# Substitutions in a minibinder for an NTF2 fold protein

The target is an NTF2 fold domain-containing protein from Chloroflexota.

Target sequence: MDARVKNAVCTSVYRQFPELKGAPPRVKALPADKYQLIFHGQAKTADGKTLSRTVRVVSDENGKILKLTTSR

Starting binder sequence: SNSKELVARVASPKFKREFKKNAPYFFRKVLEKKKRNPKITDFEVQNILDHIDLIDLILNAKAPIDEDDAHFVKETLDEIQ

Here is the predicted structure of the unmutated complex.
């Protein structure tokens, strides 16, 4: 995956999910020139508990986000 | 079962065949959940449907199934059932 395309996807994801900033995503190739970007982060609830969050993004080779899935 | 057993199960050709056969059933179960609980939003439904689609892509990818993939698959399927 082109590094500039990866950075563009990351910027879009971090805008939607600021809690994912800090660690780069893992990038895995998918069929048909698609890529999965796997973001891990943590969010705190109002009562102070820590929740793990995983966001998986599917993009094309140009950085168009095709699917975005979130864990709870 | 431990993470290595889960990876082996999800990576198996049997699992891939059964997932492909059962995919229409998984989509129907998600829609039935929405029907039973109208407070589930359209965005939540689409998120689960996108999870199922992503499993199909992961199972057909050249990259090996890792622990993150296997847990994603298991958690998604547990959510549907």
């Amino acid at each position: 995956m082109d590094a500039r395309v990866k950075n563009a996807v990351c910027t879009s994801v971090y805008r939607q999910f600021p809690e994912l900033k800090g660690a780069p995503p893992r990038v895995k190739a998918l069929p048909a020139d698609k890529y999965q970007l796997i973001f891990h982060g943590q969010a705190k609830t109002a009562d102070g508990k820590t929740l793990s969050r995983t966001v998986r993004v599917v993009s094309d080779e140009n950085g168009k986000i095709l699917k975005l899935t979130t864990s709870r | 079962s431990n993470s290595k057993e889960l990876v082996a199960r999800v990576a198996s050709p049997k699992f891939k065949r059964e997932f492909k056969k059962n995919a229409p059933y998984f989509f129907r179960k998600v829609l039935e959940k929405k029907k039973r609980n109208p407070k589930i939003t359209d965005f939540e439904v689409q998120n689960i449907l996108d999870h199922i689609d992503l499993i199909d892509l992961i199972l057909n990818a050249k990259a090996p199934i890792d622990e993150d993939d296997a847990h994603f698959v298991k958690e998604t399927l547990d959510e549907i059932q």

All structures and binding outcomes here are predicted by computation, not measured in a laboratory.

## L54→K

The starting binder is our first template. Its L54, in helix 3, rests against target R56. Does L54→K weaken or strengthen binding?

Prediction: It weakens binding greatly. The mutant has no reliable modelled placement on the target. Lysine probably spoils a nonpolar contact while bringing a positive charge close to arginine.

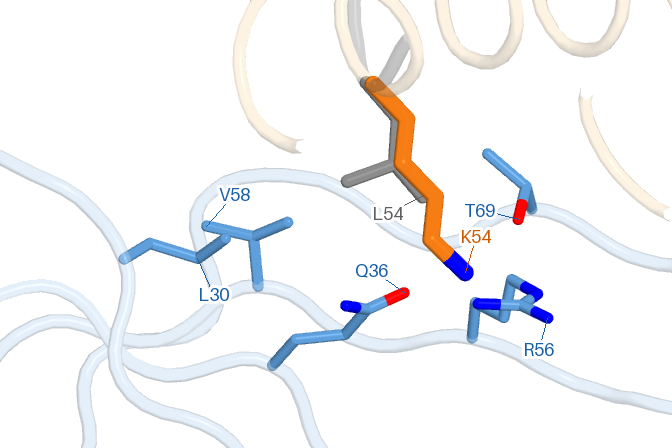
L54→K laid onto the template's pose near target R56 and V58, with the old side chain gray, the new one orange and target residues blue. The close-ups each come from a single predicted structure, whose polar contacts are dashed; the text goes by what most predictions agree on, which may be fewer bonds.

## D50→Q and D53→W

Both helix 3 aspartates lie against target K67 and form salt bridges with it. In which direction, if any, does binding move with D50→Q and D53→W?

Prediction: Sharply downward, with no dependable model of the complex. Losing both negative charges beside K67 is a likely cause, though tryptophan's bulk may also matter.

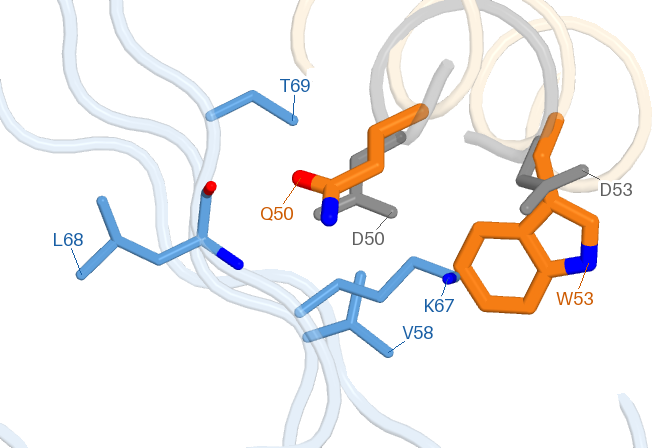
D50→Q and D53→W with target V58, K67, L68 and T69.

## V45→A and N60→S

In helix 3, V45 has no lasting target contact, and N60 only grazes target P31. If I introduce V45→A and N60→S, does binding go down?

Prediction: No, it goes up. A45 still lacks a stable partner and S60 still grazes P31, so the contacts do not explain the gain, and neither substitution can be credited alone. This mutant becomes the template.

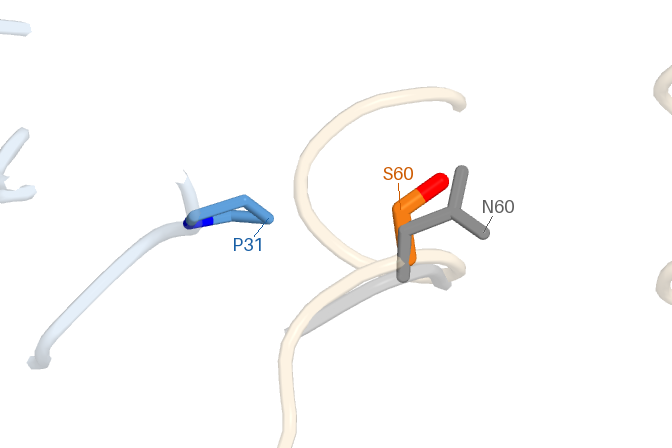
N60→S beside target P31.

## L57→H and F72→E

Binder L57, in helix 3, touches target L30, while F72, in helix 4, leans on target R56. Assume L57→H and F72→E are introduced. Is binding expected to drop?

Prediction: Yes, steeply, and the binder's position becomes uncertain. Both substitutions replace hydrophobic groups with polar ones, so either could disrupt the packing.

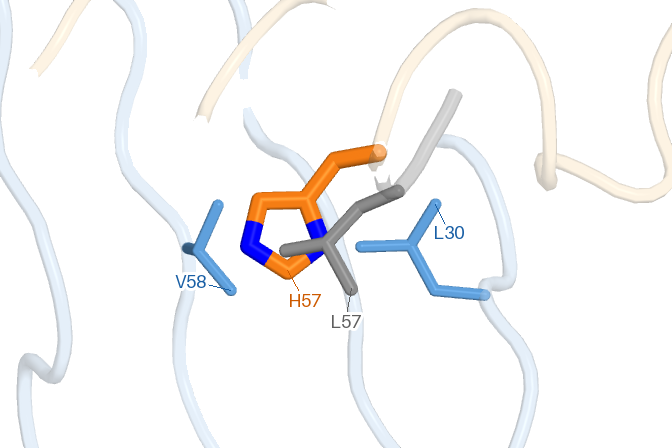
L57→H with target L30 and V58.

## F27→K

Binder F27 sits in helix 2, without a consistent target contact. Is F27→K something I'd regret ordering, binding-wise?

Prediction: Not really; binding is about the same. The lysine finds no regular partner either, which probably explains the tolerance. The template keeps F27.

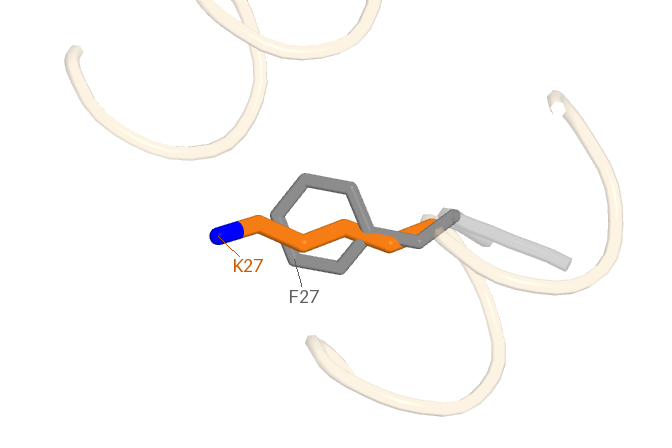
F27→K, with no target residue close enough to draw.

## L54→Y and I58→H

Along helix 3, L54 meets target R56 and I58 meets target Q36. Do L54→Y and I58→H together weaken or strengthen binding?

Prediction: They weaken it severely, and no convincing complex emerges. The rings may fit poorly where aliphatic side chains lay against the target's strands, but their effects cannot be separated.

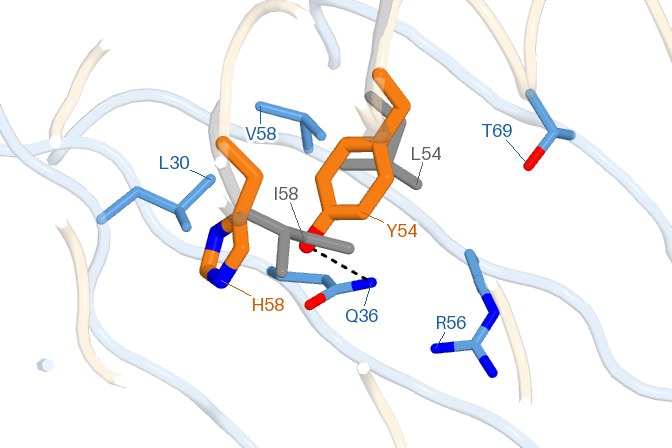
L54→Y and I58→H with target L30, Q36, R56, V58 and T69.

## A23→I

Binder A23, in helix 2, makes no persistent contact with the target. Which way, if at all, does A23→I shift binding?

Prediction: There is no appreciable shift. Isoleucine also stays out of the interface, so its added bulk presumably matters little. The template keeps A23.

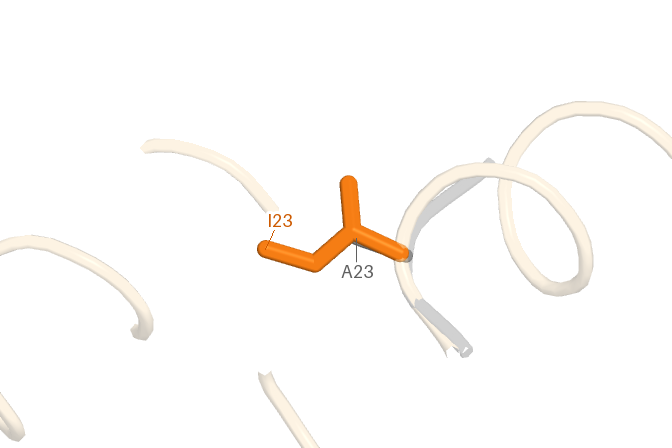
A23→I, with no target residue near enough to show.

## I58→Y and E75→Q

Binder I58 touches target Q36, whereas E75, in helix 4, has no regular target partner. If I introduce I58→Y and E75→Q, does binding go down?

Prediction: Yes, by a lot, and the mutant cannot be placed reliably. Crowding by tyrosine near Q36 seems the likelier cause, although the lost charge at position 75 could contribute.

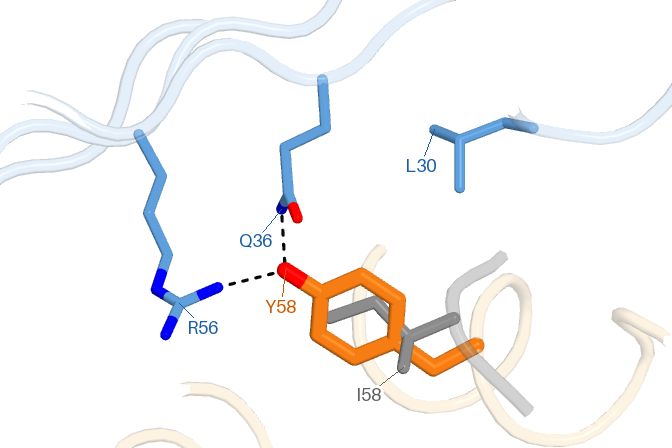
I58→Y with target L30, Q36 and R56.

## L57→F and D69→E

Binder L57 contacts target L30, and D69, in helix 4, forms salt bridges with target K28 and R56. Suppose we make L57→F and D69→E. Is binding predicted to drop?

Prediction: Yes, heavily, leaving no trustworthy bound arrangement. Each substitution keeps the general chemistry but adds size, suggesting that at least one site needs a precise fit.

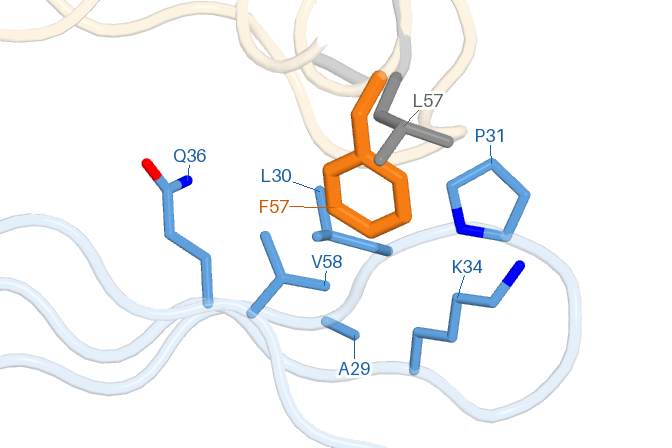
L57→F laid onto the template's pose near target L30, P31, Q36 and V58.

## N47→V

Binder N47, in helix 3, hydrogen-bonds to the backbone of target T70. Would I regret ordering N47→V?

Prediction: Probably; binding gets much worse, and how the mutant would dock is unclear. Valine's side chain cannot form hydrogen bonds, so it likely removes an anchor to the target strand.

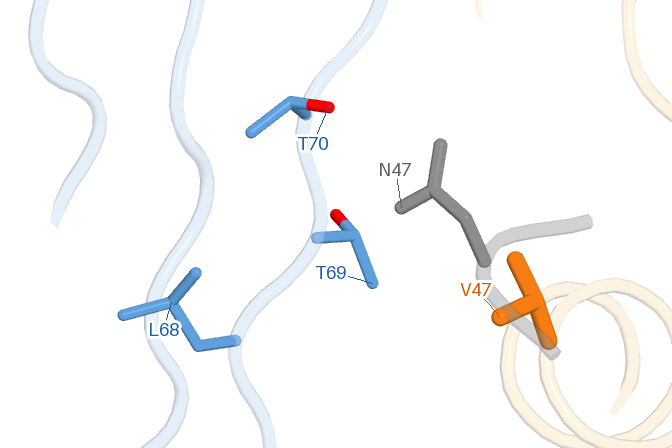
N47→V with target L68, T69 and T70.

## F72→W

The ring of binder F72 lies against target R56. Does F72→W weaken or strengthen binding?

Prediction: Neither; it is roughly steady. W72 keeps the R56 contact, and binder L54 gains one with target V58, without clear benefit. Either aromatic ring plausibly offers arginine a suitable flat face. The template keeps F72.

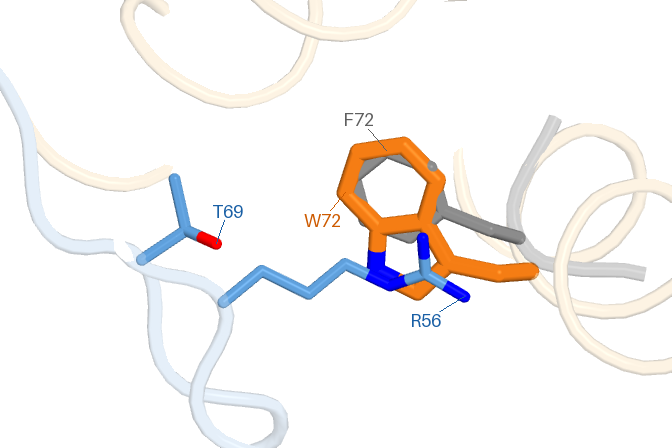
F72→W with target R56 and T69.

## D50→Y

Binder D50 sits against target K67 and pairs with its charge. What is the direction of any change in binding for D50→Y?

Prediction: Strongly downward, with no well-defined complex. Binder D53 is still present, so one aspartate near K67 appears insufficient, unless tyrosine's size is the main problem.

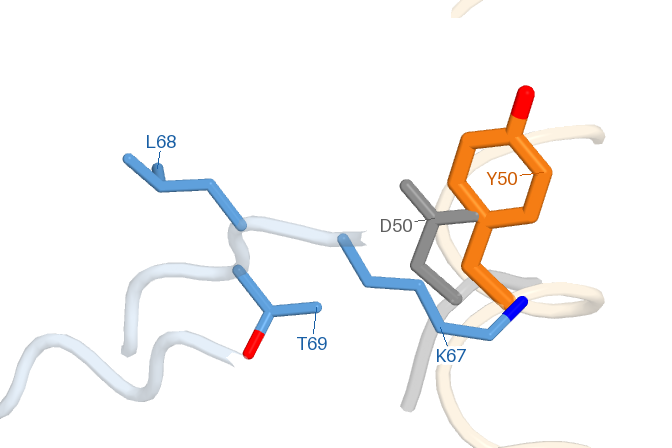
D50→Y with target K67, L68 and T69.

## L57→I

Binder L57 makes a hydrophobic contact with target L30. If I introduce its isomer through L57→I, does binding go down?

Prediction: Yes, it drops a long way. I57 still reaches L30, but binder A61, in the following loop, loses its own contact with that residue. Branching closer to the backbone may shift the local fit.

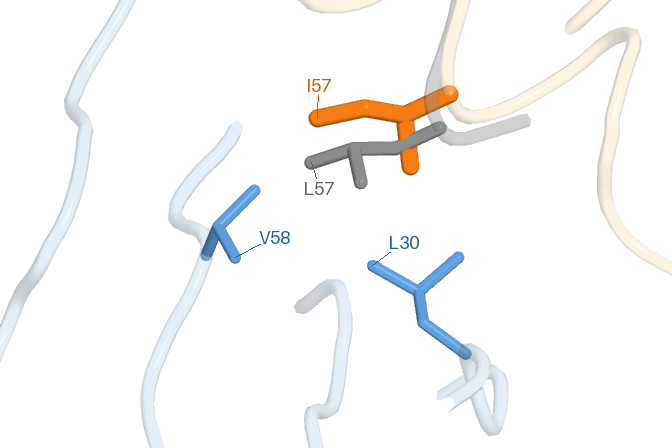
L57→I with target L30 and V58.

## H51→K

Binder H51, in helix 3, rests on target T69. Assume H51→K is introduced. Is binding expected to drop?

Prediction: No, it is expected to rise greatly. K51 keeps the T69 contact and adds a hydrogen bond to the backbone of target T70, while binder D68 gains one to target H40. Lysine's length and flexibility probably let it lie across T69 and reach the backbone beyond. This mutant becomes the template.

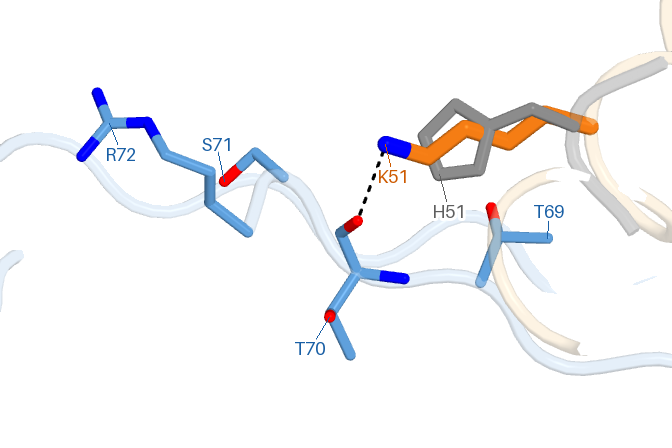
H51→K with target T69, T70, S71 and R72.

## F72→Q

The new template still sets F72 against target R56. Is F72→Q a substitution I'd regret ordering?

Prediction: Probably; binding is much poorer, and no credible docking is found. With tryptophan tolerated here, the result suggests that R56 favors an aromatic face over a polar side chain, perhaps through a cation–π interaction.

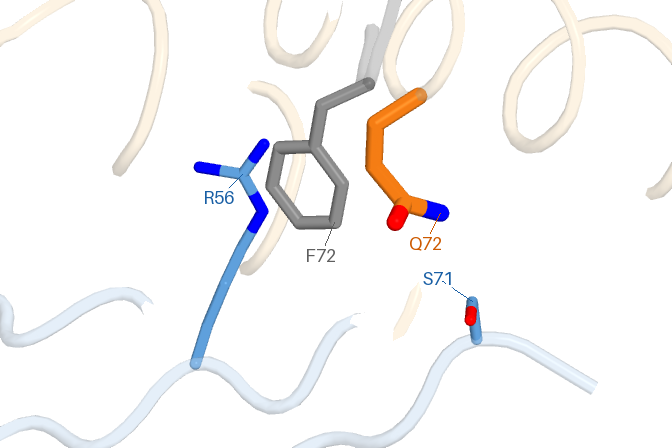
F72→Q with target R56 and S71.

## D68→S

Binder D68, in helix 4, forms a salt bridge with target R26, a hydrogen bond to target H40 and, through its own backbone, another to target R56. Does D68→S weaken or strengthen binding?

Prediction: Neither; it stays about level. S68 loses the R26 and H40 interactions but keeps the backbone bond and adds a side-chain hydrogen bond to R56, which may compensate. The template keeps D68.

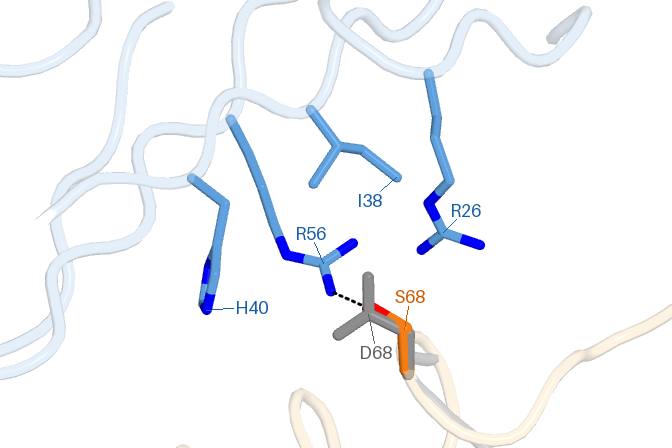
D68→S with target R26, I38, H40 and R56.

## The resulting design and what the target favors

The best design carries V45→A, H51→K and N60→S. It is predicted to bind far better than the starting binder, and its interface is modelled with confidence.

Final sequence: SNSKELVARVASPKFKREFKKNAPYFFRKVLEKKKRNPKITDFEAQNILDKIDLIDLILSAKAPIDEDDAHFVKETLDEIQ

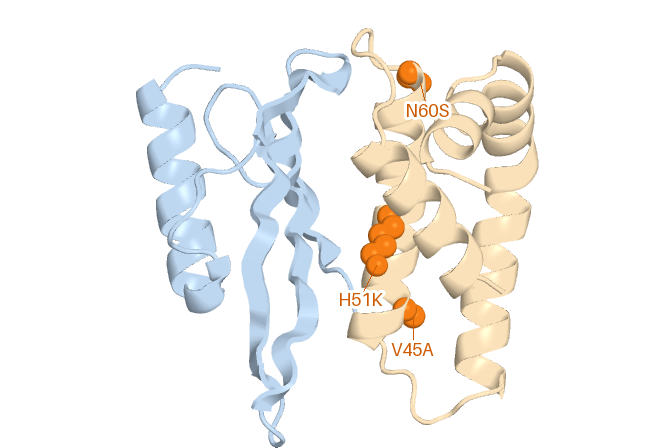
The final complex, with the target pale blue, the binder pale orange and the side chains changed by V45→A, H51→K and N60→S as orange spheres.

The predictions favor a binder whose helices 3 and 4 meet the target's strands. In helix 3, they favor hydrogen-bonding side chains, N47 and K51, for the backbone of target T70, and acidic D50 and D53 beside target K67. Aliphatic L54, L57 and I58 then meet target R56, L30 and Q36, respectively. Shape matters at position 57, where even isoleucine fares poorly.

In helix 4, position 72 favors phenylalanine or tryptophan against target R56. Binder D66, D68 and D69 complement the target's basic patch of R26, K28 and R56, although serine serves about as well at 68. Support is less direct for binder D53, I58 and D69, which change only in double mutants, and D66 is untested.

The predictions argue against a positive charge at binder position 54, loss of the acid at 50, a nonpolar residue at 47, a polar replacement for the ring at 72, and bulky rings along the contact face of helix 3. The substitutions at 23 and 27, outside the interface, make little predicted difference.